Side-chain replacements in a minibinder against a bacterial PaaI family thioesterase

We started from a 63-residue minibinder that sat on its target, a bacterial PaaI family thioesterase, by way of a helix, a loop and a strand. All the structures were computed, so every binding effect is a prediction rather than a measurement.

The target sequence was: MVAMGPAELNDFLAAAFPGADLPMRVTRADDDGVELTWPYHQSQLRPGGTLSGPTLMTLADTVAYVAVVSRIGPQFLTVTSSLQIDFLRKPPAADLRATGEVLKLGRRQAVISIRIHSTADDRLVAHSTCTYALPAEPSEPAEPSAPQT

The starting binder was: MTKEEKELLVRNLIQLNPGEQVKSKYEMWEPLSDDVIERVVIYITKYSDGTIEYEIETELIKV

Computed backbone of the complex, before any changes:
């Protein structure tokens, strides 16, 4: 069961980064993971018409963050311990679709697998594994369902 | 990757992880040609006083 659905995640991202024009949208968040789209804009192209490695890394890192937040709710103290990305194909100038799957969600660690596809041909262009360090258990959002207020 | 692209990537990674970090490792494997892969490893260390250090290692791997 997820703590936040796509609408809530999109609202959270907009509120957390109000000055940034974040083009990506969360389109799915469920027990299997999350899915985001990154809309293509011609201003994002490098000379030669391909999306850059920094763009793909940024997307992967964001997908991992959204995947964790979708499961445990808003968090500002998570730390990327490691992120590895393999660039498998050069993506054409088209929207990207990325999925994040939480492989492990423990007390102190989460492991996320990220896949990035081009919507032009639905081919896998990058894969990433991200490991998050989670803060020690001071966070309160234990499930506060019944109590008073 | 060019020197400029590596520096941009480090700046993005620092900004995308605003929380306190002990040490982070980012690793990229990018084909440059049919026979050569560039492996770039970026280590970012964020200290409790807010100081940030980074190191970039690059390796060319013949396949």

The binder's first strand paired with a target strand, backbone to backbone, from target Ser81 to Phe87. Binder Tyr26 and Met28 reached from this strand to target Met57 and its neighbors. Alongside, the binder's helix laid Leu9, Leu13 and Leu16 against the target helix carrying Pro54, Met57, Thr58 and Asp61. Each mutant was made from, and compared with, the best design so far, which we'll call the baseline.

The first mutant had threonine in place of Ser24, a strand residue that hydrogen-bonded to the backbone of target Thr80. The replacement left predicted binding essentially unchanged, and the baseline stayed. Threonine kept the bond and also leaned on Thr80, while binder Leu13 lost touch with target Met57. Either hydroxyl side chain apparently served.

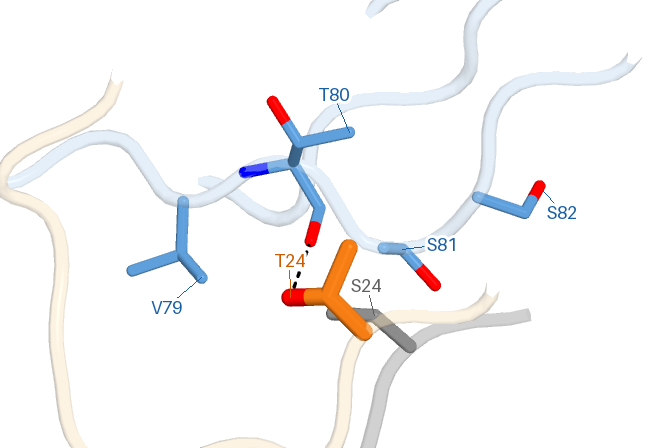
Threonine (orange) in place of Ser24 (gray), with target Val79, Thr80, Ser81 and Ser82 in blue. Here and below, any dashes link polar atoms that lie close in one sampled model; the text goes by what most predictions agree on, which may be fewer bonds.

Next came alanine in place of Leu9 and leucine in place of Pro18. The helix's Leu9 had touched target Pro54 and Met57, while the loop's Pro18 had no lasting partner. Predicted binding improved, and this became the baseline. Ala9 reached only Pro54, but Leu18 settled against target Phe17 and Phe76. Binder Leu8 also picked up target Pro54, and binder Leu16 met target Leu22. Covering the aromatic rings plausibly helped, though this mutant alone could not separate the replacements.

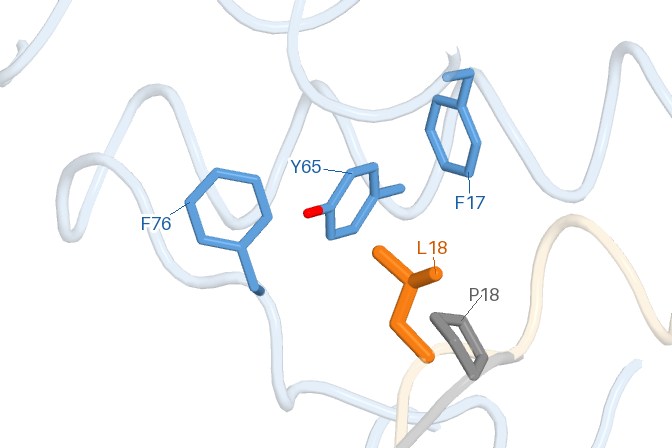
Leucine in place of Pro18, with target Phe17, Tyr65 and Phe76.

Then we had proline in place of Leu8, the helix residue now resting on target Pro54. When it was introduced, modeled binding declined, so leucine stayed. Pro8 made no stable contact, and binder Asn12 lost its hydrogen bond to target Thr58. Proline lacks a backbone amide hydrogen, so it probably disturbed the helix besides removing a hydrophobic contact.

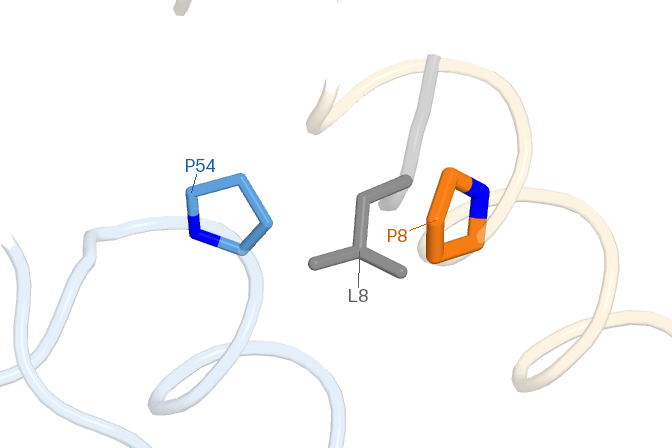
Proline in place of Leu8, with target Pro54.

Another mutant put arginine in place of Glu20, a loop residue with no regular contact on the target. It was predicted to bind about as well as the baseline and was not kept. Arginine found no partner either, which likely explains why reversing the charge mattered so little.

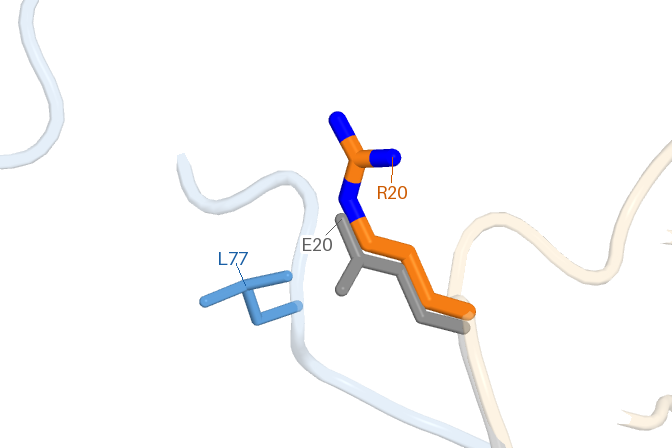
Arginine in place of Glu20, with target Leu77.

Now take lysine in place of Glu27 with arginine in place of Met28, both on the strand. Glu27 had paired with the backbone of target Leu83 and Ile85 and touched Gln84, while Met28 lay among target Met57, Ile85 and Phe87. With these replacements, expected affinity fell sharply, and the baseline stood. No reliable bound arrangement emerged. Pushing a charge into that hydrophobic patch was a likely cause, although the lysine may have contributed.

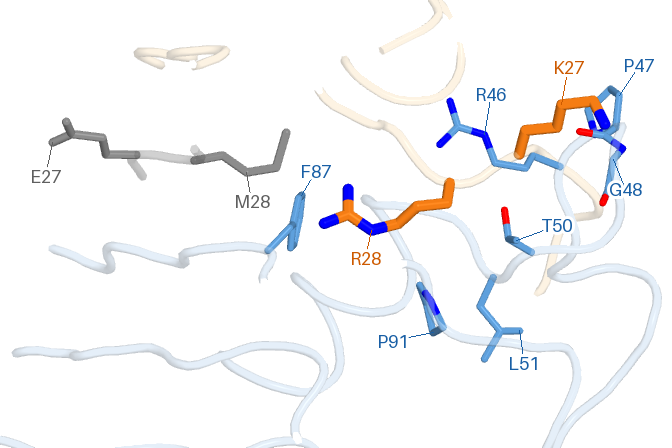
Arginine in place of Met28 and lysine in place of Glu27, overlaid on the baseline pose, with target Arg46, Pro47, Gly48, Thr50, Leu51, Phe87 and Pro91.

Let's talk about asparagine in place of both Leu13 and Tyr26. In the baseline, Leu13 reached from the helix to target Asp61, and Tyr26 from the strand to target Thr80 and Leu83. The pair badly hurt predicted binding and was dropped. The binder sat differently, with neither asparagine holding on to the target. Small polar groups presumably could not supply the packing that had seated the helix and strand.

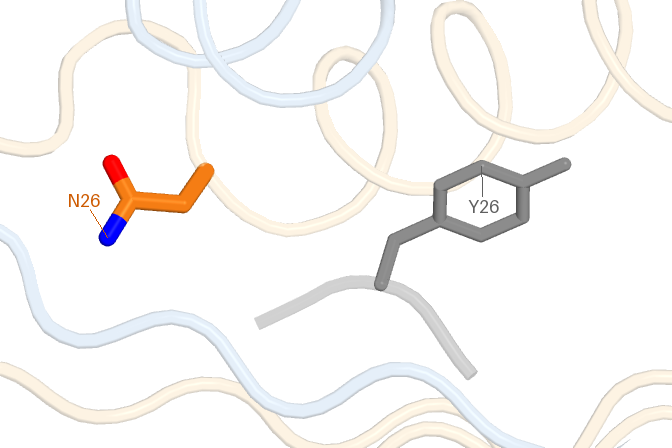
Asparagine in place of Tyr26, with the baseline binder overlaid on the mutant's pose and no target residue near enough to draw.

The next mutant had methionine in place of Glu27 and isoleucine in place of Glu30. Glu27 belonged to the strand pairing, and Glu30 touched target Phe87 and formed a salt bridge with target Arg46. The replacements weakened computed binding, so both glutamates stayed. The pairing and the Phe87 contact survived, but isoleucine could not make the salt bridge, which seemed the likeliest cost.

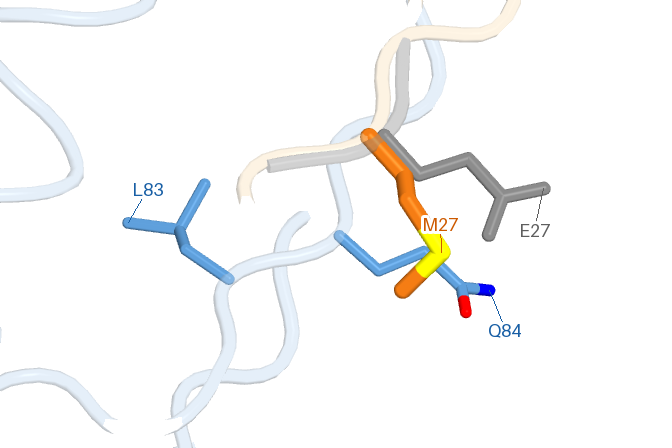
Methionine in place of Glu27, with target Leu83 and Gln84.

Then came isoleucine in place of Met1 and tryptophan in place of Pro31. Met1, at the binder's tip, had rested on target Gly53, and Pro31, on the strand, had only grazed target Phe87. Predicted binding was greatly reduced, and neither was kept. The mutant could not be placed on the target with any certainty. A bulky tryptophan might have crowded the end of the pairing, but the contacts did not settle the cause.

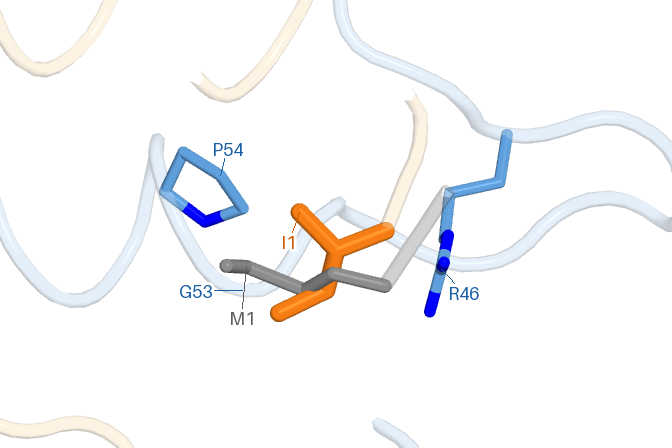
Isoleucine in place of Met1, with target Arg46, Gly53 and Pro54.

Consider aspartate in place of Ser24 and glutamine in place of Met28. The serine had bonded to the backbone of target Thr80, and the methionine had nestled against target Met57, Ile85 and Phe87. When these entered the baseline, modeled binding declined steeply, and they were discarded. There was no trustworthy complex to inspect. Aspartate lacks serine's hydroxyl donor, and glutamine is polar despite being close to methionine in size, so either could have been responsible.

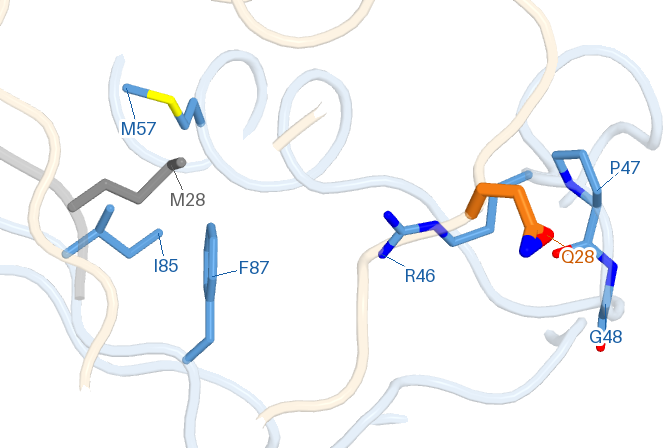
Glutamine in place of Met28, overlaid on the baseline pose, with target Arg46, Pro47, Gly48, Met57, Ile85 and Phe87.

A triple mutant carried alanine in place of Glu20 and arginine in place of both Glu27 and Glu30. Glu20 had been free of the target, Glu27 had lain in the pairing against target Gln84, and Glu30 had met target Arg46 and Phe87. This variant was expected to bind far less avidly than the baseline and was set aside. It found no convincing seat on the target. Repulsion between binder Arg30 and target Arg46 was one reasonable, unproven explanation.

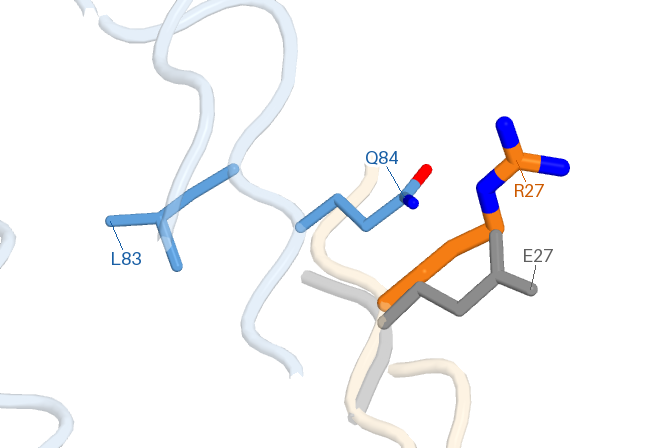
Arginine in place of Glu27, with target Leu83 and Gln84.

Next we had aspartate in place of Met1, which had touched target Gly53, and serine in place of Tyr26, which had touched target Thr80 and Leu83. With this pair, predicted affinity fell a long way, leaving the baseline as it was. No dependable binding geometry remained. Position 26 may have needed more nonpolar surface than serine offered, though the new charge at the tip could also have mattered.

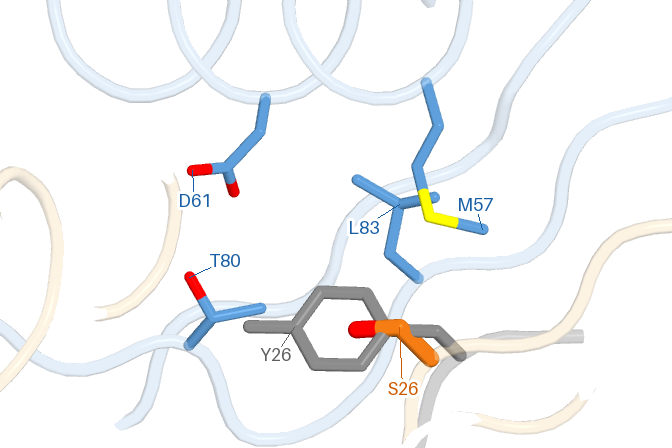
Serine in place of Tyr26, with target Met57, Asp61, Thr80 and Leu83.

Let's turn to tyrosine in place of Val22, which sat early in the strand against target Val79. It helped predicted binding, and this mutant became the baseline. Tyr22 had the same partner, so no new contact accounted for the gain. Perhaps the broad ring covered Val79 more fully.

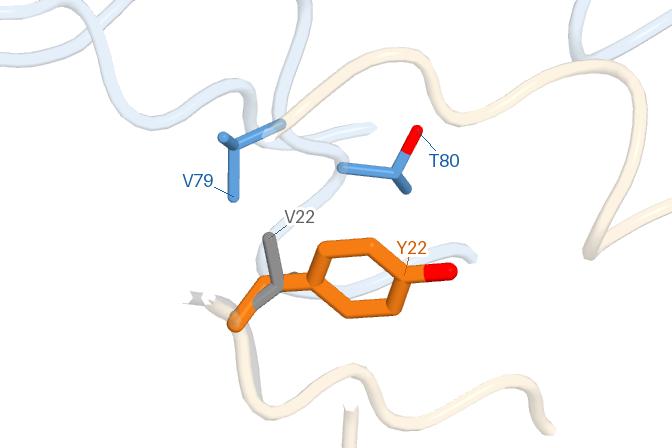
Tyrosine in place of Val22, with target Val79 and Thr80.

Proline in place of Leu18 then restored the starting loop residue, at a point when the leucine touched target Ala16, Phe17 and Phe76. This weakened modeled binding, so leucine remained. Proline reached only Phe76, and the salt bridges from binder Glu5 and Glu30 to target Arg46 disappeared. Here position 18 changed alone, supporting the idea that leucine's reach across the aromatic patch had contributed to the earlier gain.

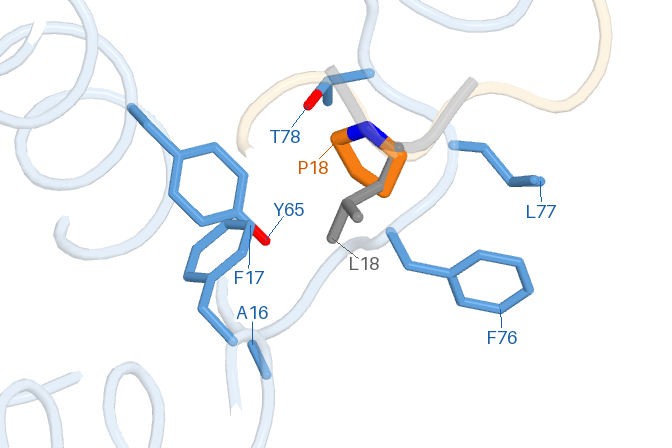
Proline in place of Leu18, with target Ala16, Phe17, Tyr65, Phe76, Leu77 and Thr78.

On the helix came methionine in place of Gln15, which had just brushed target Phe17. Predicted binding was about the same, and the baseline did not move. Methionine lay against target Phe17 and Ala20, but this extra packing, probably at the rim of the interface, seemed to count for little.

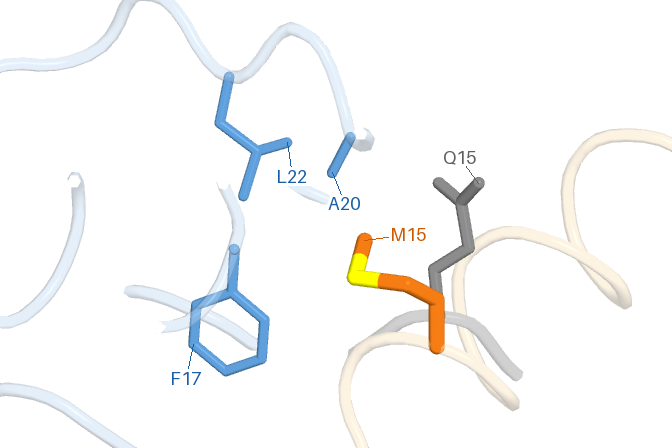
Methionine in place of Gln15, with target Phe17, Ala20 and Leu22.

Another mutant had threonine in place of Lys25, whose backbone paired with target Ser81 and Leu83. When it was introduced, computed binding held steady, and lysine stayed. Threonine made the same hydrogen bonds, suggesting that this strand position worked mainly through its backbone.

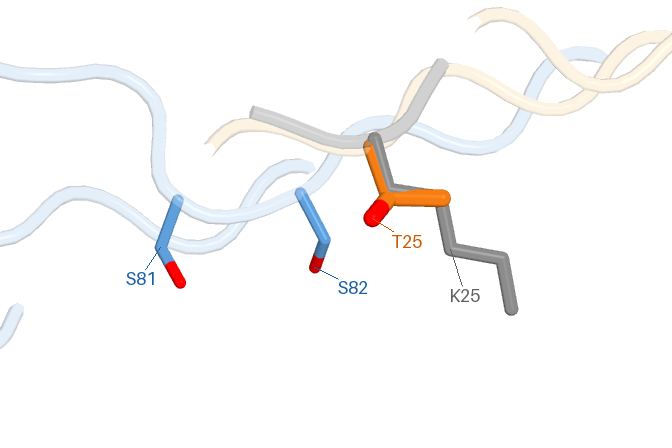
Threonine in place of Lys25, with target Ser81 and Ser82.

Methionine in place of Gln15 then returned with arginine in place of Lys25, changing the residue that skimmed target Phe17 and the one paired with target Ser81 and Leu83. The variant was predicted to bind about as well as the baseline and was not carried forward. Met15 touched target Ala20 and Arg25 kept the pairing, so both positions again looked tolerant.

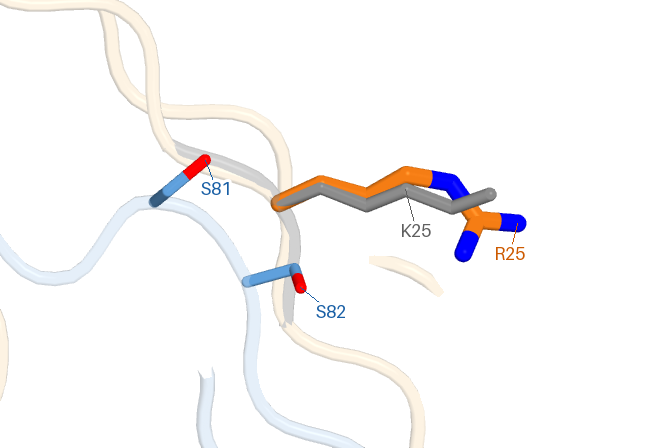
Arginine in place of Lys25, with target Ser81 and Ser82.

Now take methionine in place of Gln15, valine in place of Tyr26 and asparagine in place of Trp29. Gln15 had lightly touched target Phe17, and Tyr26 had rested on target Thr80 and Leu83. Trp29 had lain over target Gln84 and Asp86 while pairing with the backbone of Ile85 and Phe87. With these replacements, predicted affinity rose, and all were kept. Val26 met target Met57 and Leu83, and Asn29 preserved the pairing while adding a hydrogen bond to target Asp86. Binder Ala9 also reached target Met57, and binder Leu13 left target Asp61. Met15 made only glancing contacts and had been neutral alone, so the gain probably came from the compact, strand-favoring valine, the new hydrogen bond, or both.

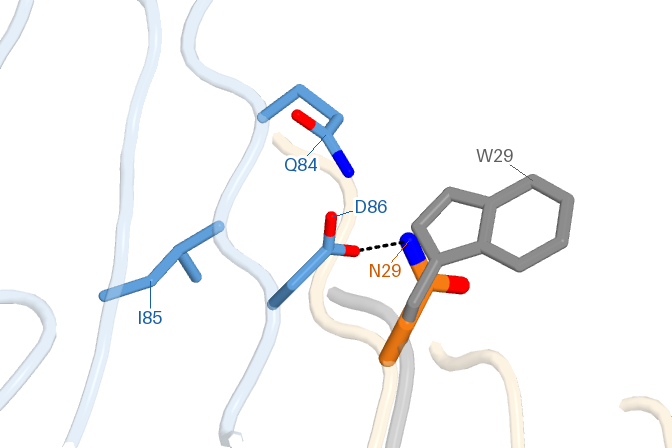
Asparagine in place of Trp29, with target Gln84, Ile85 and Asp86.

That mutant was the best of the series, predicted to bind far better than the start and with a confidently modeled interface. It differed from the starting binder at Ala9, Met15, Leu18, Tyr22, Val26 and Asn29.

Its sequence was: MTKEEKELAVRNLIMLNLGEQYKSKVEMNEPLSDDVIERVVIYITKYSDGTIEYEIETELIKV

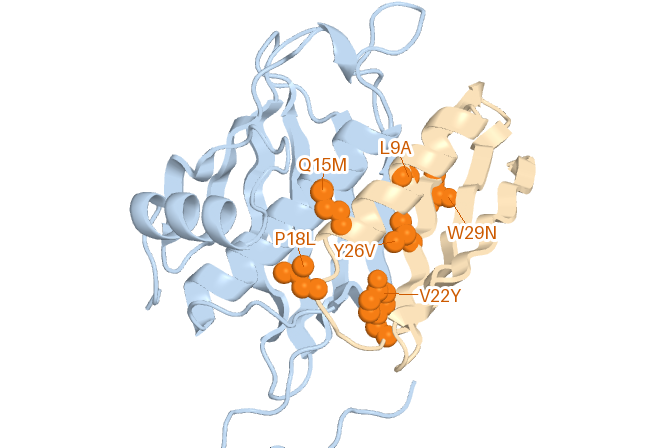
The whole final complex, with the target pale blue, the binder pale orange and the side chains that differ from the start as orange spheres.

So what did this target want? The predictions favored a binder strand paired with target Ser81 through Phe87 by the backbones of binder positions 25, 27 and 29. They favored nonpolar packing from binder positions 26 and 28, where valine and methionine covered target Met57, Leu83, Ile85 and Phe87, with an intact helix against target Pro54 and Met57. The clearest single preferences were leucine at binder position 18, against target Phe17 and Phe76, and tyrosine at 22, against target Val79. Around these, the best design had a small hydroxyl side chain at 24, asparagine at 29 facing target Asp86, and glutamates at 5 and 30 facing target Arg46.

Binder positions 15, 20 and 25 tolerated the single replacements tried. The predictions argued against proline at 8 or 18 and, on the evidence of combined replacements only, against small polar residues at 13 or 26, polar or charged ones at 28, giving up the glutamates at 27 and 30, and isoleucine at 1 together with tryptophan at 31.